The binder covered a patch of loops and short strands on a bacterial DUF4280 domain-containing protein, where prolines, alanines and isoleucines lay among tyrosines and positively charged side chains.

Target sequence: MGKNNEFVIDGATIKCSMGDKSASLKVTSNFSVYIKNKRVATALDCTNVNMMPPLVTFGTCKPYKAVPPPGCLCTFIPTGPWRGTYAKKTIGGKKVLIGSSYLICPRAAGKISITKTGQ

Starting minibinder, 74 residues: QPPYDLDNPEDRGDFAMIYFYYRREGMSDAEMANIFVDAMGEKDPRIARRLRELGRELGKDAARLFERAARALQ

Co-folded model of the target and the binder:
Amino acid sequence: MGKNNEFVIDGATIKCSMGDKSASLKVTSNFSVYIKNKRVATALDCTNVNMMPPLVTFGTCKPYKAVPPPGCLCTFIPTGPWRGTYAKKTIGGKKVLIGSSYLICPRAAGKISITKTGQ
Amino acid sequence: QPPYDLDNPEDRGDFAMIYFYYRREGMSDAEMANIFVDAMGEKDPRIARRLRELGRELGKDAARLFERAARALQ
């Protein structure tokens, strides 16, 4: 588990509360600010292109596990920017992620959380 | 720890957004309730009470749905 107040960087580990596999965060929103030679993640790193892998991201989706493939597989549905961001820091007007930041996928009411910040 | 804390207004707001998404998608009450039950993870009368409260705030159709989910979690 990453530290809740730690900044999140490119390659962070993320999971969905309704999935059975972890994934990686790919930062595309910021090319100028780095920690440990990795780009710092912002609230706009929040769509399928920011999920590695970008398809079947979190494996099997729990409420749909009885559905035949591909229906049982993760289909991440973006709902907007990351929530629970660091209130006092922006990069180009974009809020910065910390270990307690999260996303919501409405398909299964899944909460996407950061398990390793990359640091 | 459960992924959602319904004492937290942001988590209640997320559930409301998800509920309206499901209504736009035409999901049945049974499908929706099943998903919300799975999302909470564990039975807890406090969670059941908060779901009922949320349903009442969102209207009669939501109240019916969240009552079903609350009964499964109490």

The binder's N-terminal loop ran past target A109 and K111, its first helix crossed I104 and P106, and its second helix met P63 and A108. All structures and effects described here were computed from models of the interface rather than measured. Each variant made one swap in the parent sequence, the best design up to that point.

## Variant 1: I18Y

Swapping I18 for tyrosine greatly reduced predicted binding. This first-helix isoleucine had nestled against target I104, P106 and A109, a nonpolar spot probably too tight for an aromatic ring. The variant could not be placed reliably on the target.

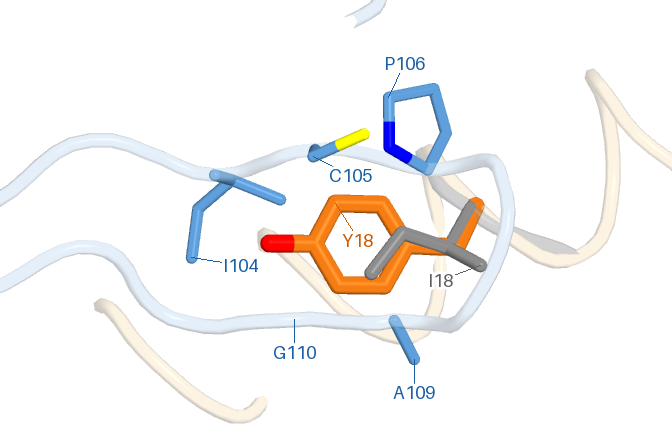
I18Y laid onto the parent's pose, with the old side chain gray, the new one orange and target residues, including I104, P106 and A109, blue. In every panel, a dashed line is a polar contact in that particular model; only those that persist from model to model count as bonds in the text.

## Variant 2: A39K

A39K, in the second helix, was predicted to weaken binding sharply. Alanine had only grazed target M18 and A109, and lysine left the binding mode uncertain. Its length, its charge or both may have been at fault.

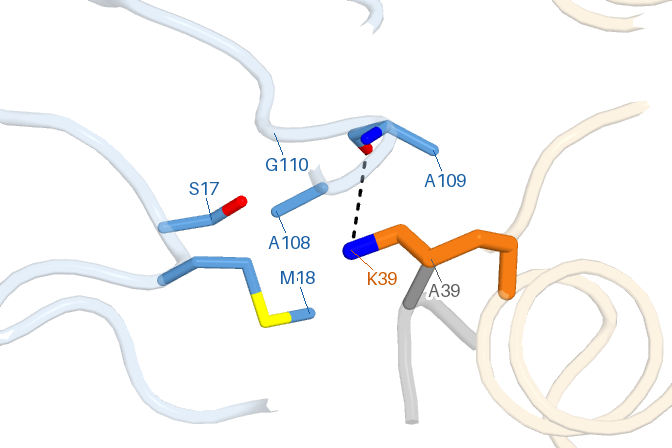
A39K beside target S17, M18 and A109.

## Variant 3: I35M

Predicted binding was much reduced by I35M. From the second helix, isoleucine had rested on target P63 and A108. Methionine gave no dependable complex despite being nonpolar too, suggesting that the compact, branched shape mattered.

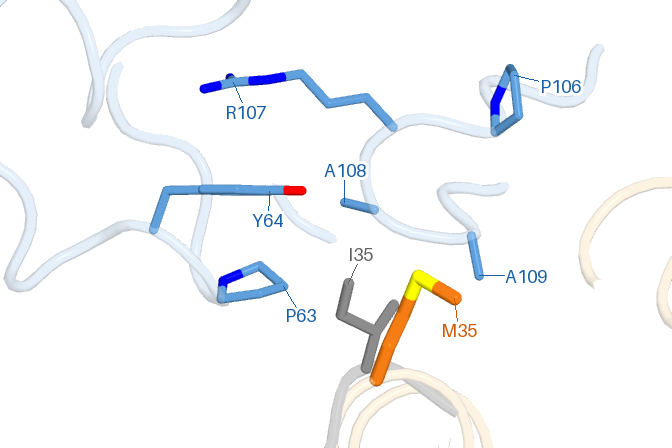
I35M with target P63, Y64 and A108.

## Variant 4: A39I

A39I greatly reduced predicted binding. Alanine's light contact with target M18 and A109 gave way to an unsettled interface. Since isoleucine is uncharged, bulk became the likelier problem at this position.

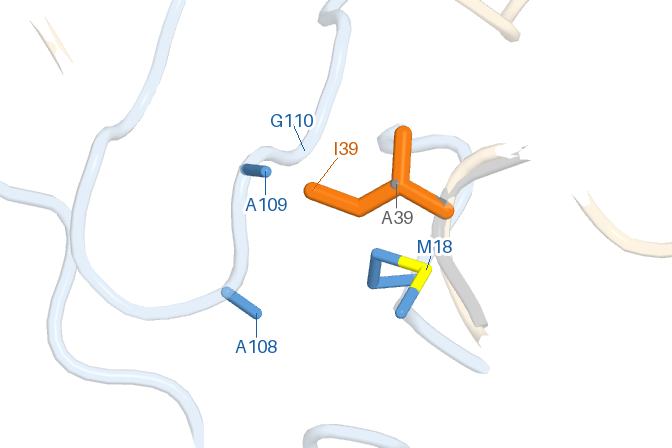
A39I laid onto the parent's pose, near target M18, A108 and A109.

## Variant 5: D38Y

With D38Y, predicted binding was essentially unchanged. The second-helix aspartate had skimmed target M18, K62 and P63, whereas tyrosine lay firmly against them. The fuller contact brought no clear benefit, and the swap was not kept.

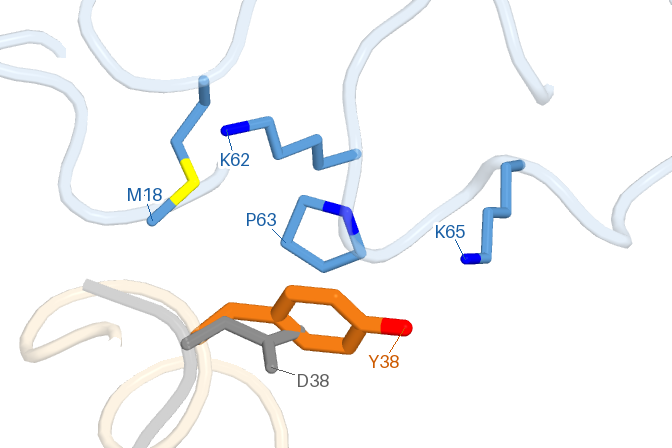
D38Y facing target M18, K62 and P63.

## Variant 6: D14E

D14E was predicted to weaken binding. In the first helix, aspartate had formed a salt bridge with target R83, hydrogen-bonded to Y102 and touched I104. Glutamate kept the charge but yielded no trustworthy placement, perhaps because its extra methylene pushed the carboxylate out of register.

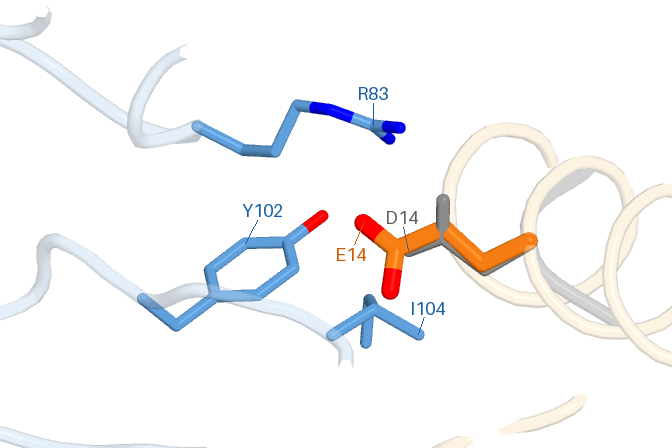
D14E laid onto the parent's pose, with target R83, Y102 and I104.

## Variant 7: D11V

Replacing D11 with valine reduced predicted binding severely. This first-helix aspartate had made a salt bridge with target K111, which valine cannot do. Losing that pairing may explain why the complex became poorly defined.

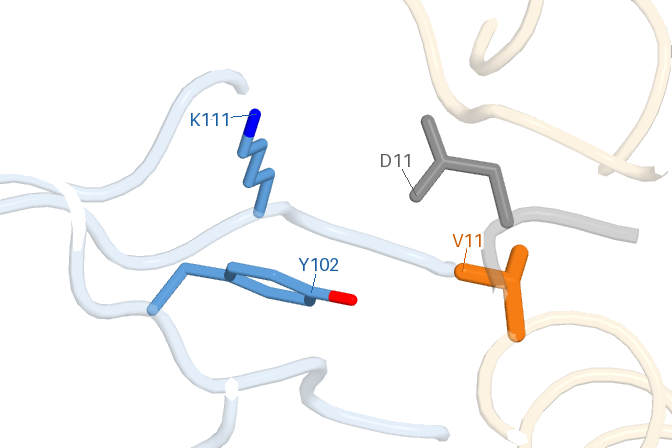
D11V near target Y102 and K111.

## Variant 8: A39M

A39M was predicted to weaken binding greatly. No credible arrangement replaced alanine's glancing contact with target M18 and A109. Even a flexible, unbranched side chain appeared too large here.

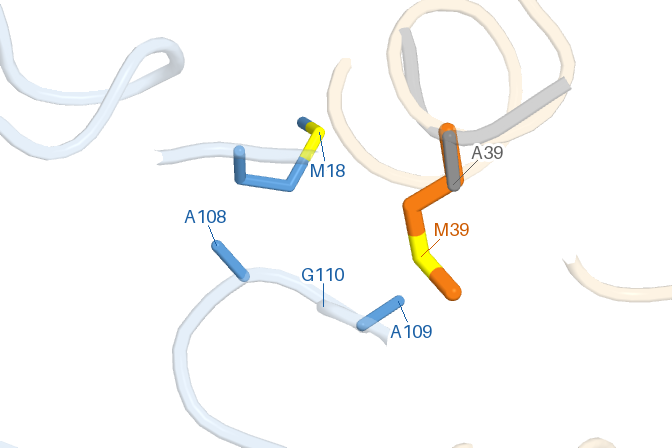
A39M laid onto the parent's pose, beside target M18, A108 and A109.

## Variant 9: Y4F

Y4F, in the N-terminal loop, sharply reduced predicted binding. Tyrosine had laid its ring against target I104, A109 and K111 and hydrogen-bonded to the A109 backbone. Without the hydroxyl, the binder's placement was uncertain, suggesting that this parent sequence depended on that bond.

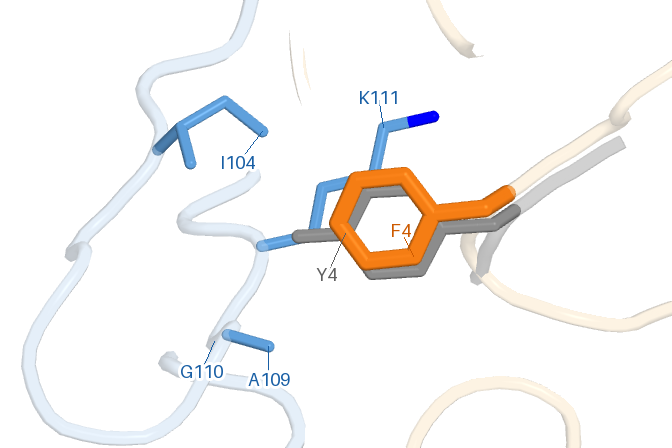
Y4F among target I104, A109 and K111.

## Variant 10: M27K

Predicted binding was improved by M27K, and this variant became the parent sequence. In the loop between the first two helices, methionine had hardly reached target Y64. Lysine formed a hydrogen bond with it, so the gain plausibly came from offering a polar partner to that tyrosine.

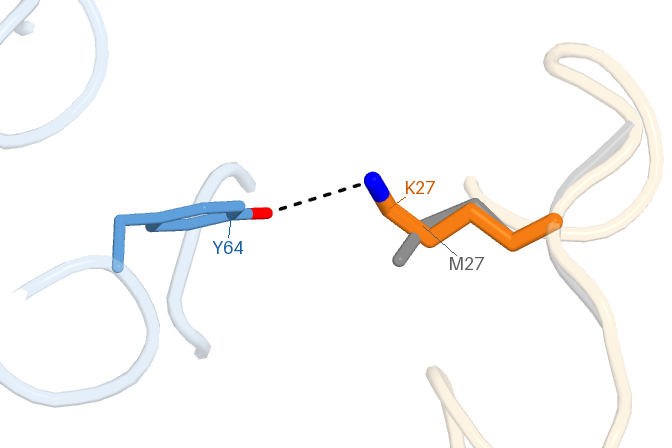
M27K next to target Y64.

## Variant 11: D38L

D38L was predicted to strengthen binding greatly and was carried forward with K27. Where aspartate had brushed target M18, K62 and P63, leucine settled against K62 and P63. It probably suited the proline ring and the lysine's hydrocarbon stem. Tyrosine had also removed the charge, without benefit, so shape seemed to count, although that swap was made in an earlier parent.

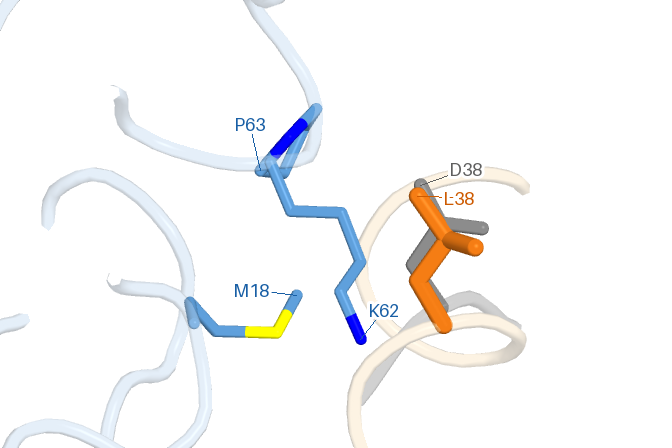
D38L facing target M18, K62 and P63.

## Variant 12: L65V

L65V left predicted binding about the same and was not retained. Neither side chain at this fourth-helix position made lasting contact with the target.

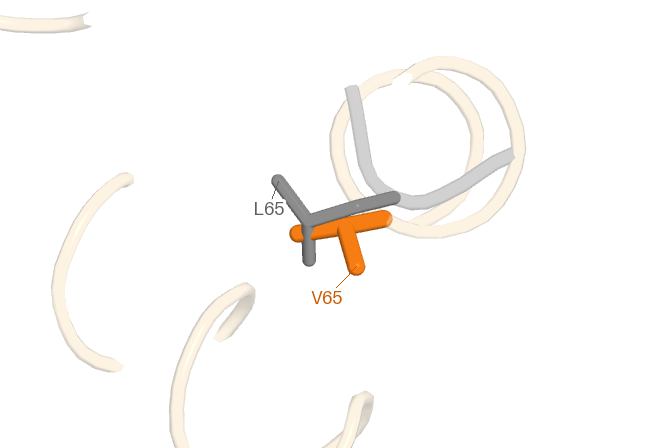
L65V, with no target residue close enough to be drawn.

## Variant 13: I35F

I35F greatly reduced predicted binding. Phenylalanine kept isoleucine's contacts with target P63 and A108 and added Y64, while binder D14 regained a hydrogen bond to target Y102. However, hydrogen bonds from binder K27 to target Y64 and from binder Y22 to the target R107 backbone were lost. The ring may have crowded its neighbours out of position.

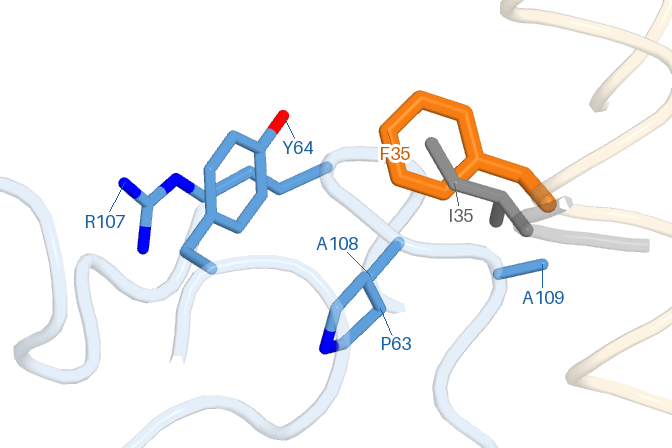
I35F with target P63, Y64, R107 and A108.

## Variant 14: Y22L

Y22L, in the first helix, improved predicted binding and joined the parent sequence. Tyrosine had leaned on target P106 and hydrogen-bonded to the backbone of P106, R107 and A109, whereas leucine simply lay against R107. Binder L38 gained contact with target M18, binder K27 traded its hydrogen bond to Y64 for close packing, and binder D11 lost its salt bridge to K111. The smaller residue may have allowed a snugger fit, but the contacts do not fully explain the gain.

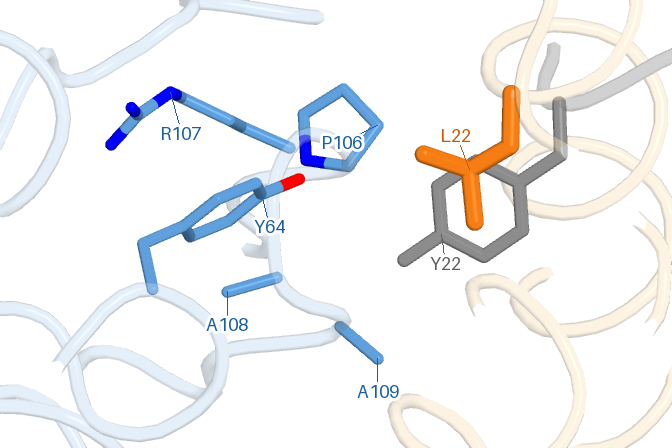
Y22L alongside target P106, R107 and A109.

## Variant 15: Y21E

Y21E was predicted to weaken binding. The first-helix tyrosine had spanned target I77, P106 and R107, but glutamate reached only P106. The lost coverage apparently outweighed a new contact between binder I35 and target A109, and the acid formed no salt bridge with R107.

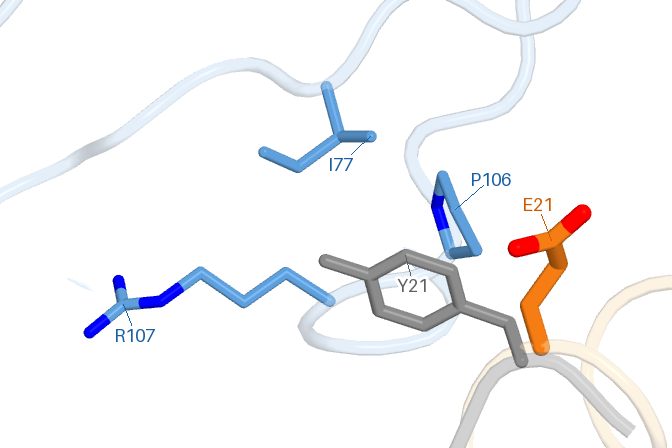
Y21E near target I77, P106 and R107.

## Variant 16: K60P

Predicted binding was effectively unchanged by K60P, and the parent sequence stood. Neither residue engaged the target steadily from the fourth helix. Proline can disrupt helices, but no cost was evident at the interface.

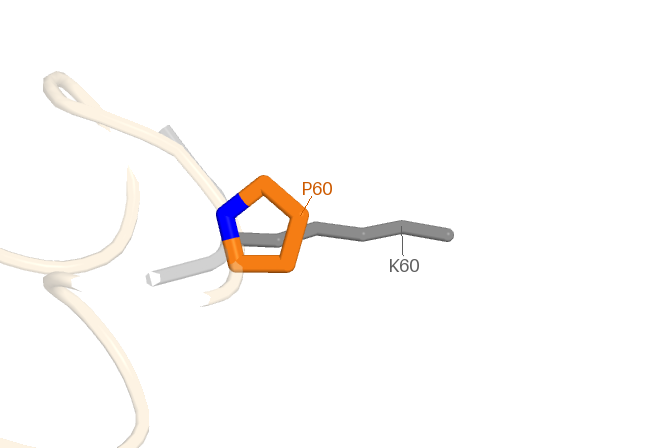
K60P, with no target residue near enough to appear.

## Variant 17: Y4F

Made in the parent carrying L22, K27 and L38, Y4F left predicted binding about unchanged and was not kept. Phenylalanine preserved the ring contacts with target I104, A109 and K111 but lost the backbone hydrogen bond, while binder I35 gained contact with A109. A better fit elsewhere may have made the hydroxyl dispensable.

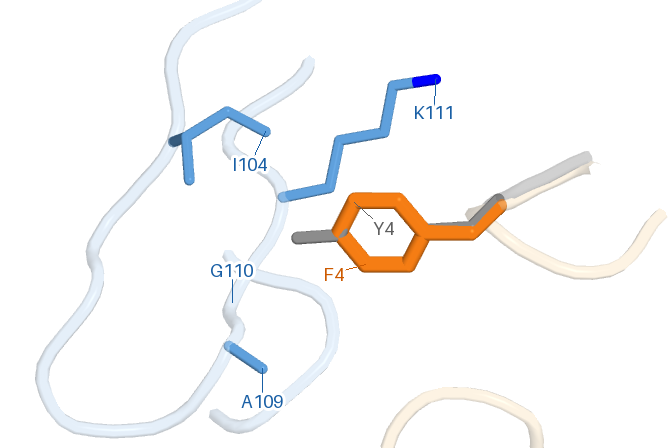
Y4F beside target I104, A109 and K111.

## Variant 18: A39L

With A39L, predicted binding was greatly reduced. Alanine had still only skimmed target M18 and A109, and leucine gave no reliable complex. Even this parent seemed to lack room for a larger residue.

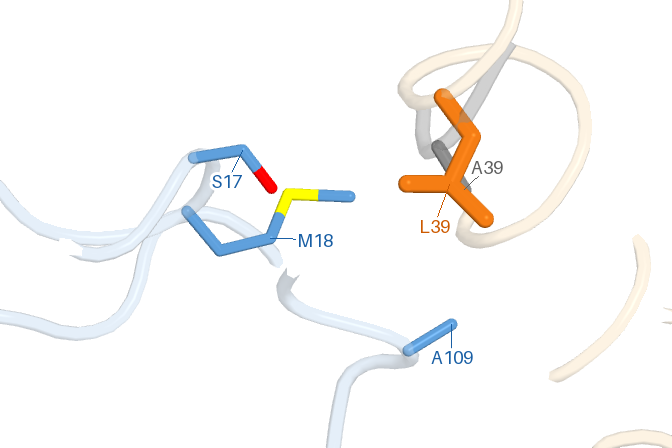
A39L near target S17, M18 and A109.

## What the predictions favored

The best design combined Y22L, M27K and D38L. Its interface was confidently modelled, and its predicted binding was greatly improved over the start.

Final sequence: QPPYDLDNPEDRGDFAMIYFYLRREGKSDAEMANIFVLAMGEKDPRIARRLRELGRELGKDAARLFERAARALQ

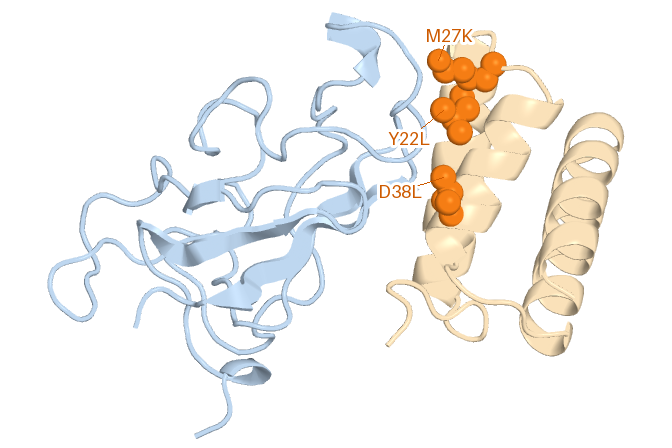
The whole final complex, with the target pale blue, the binder pale orange and the side chains that differ from the start as orange spheres.

The predictions favored closely fitted nonpolar side chains on two neighbouring target patches. Around target I104 to A109, these were binder I18 and L22, supported by M17 and the ring of Y21. Around target P63, they were binder I35 and L38, with K27 preferred to methionine beside target Y64. Target R83 was better matched by aspartate than glutamate at binder position 14. Target K111 was met by binder P3, which was never varied, and by an aromatic ring at position 4.

The Y4 hydroxyl and the D11 acid appeared important in the starting design and were prudent to keep, although later designs did without the hydroxyl or the salt bridge. The swaps to avoid were tyrosine at 18, glutamate at 21, methionine or phenylalanine at 35, and every tested enlargement of A39, whose faint contact with the target seemed to conceal a tight space.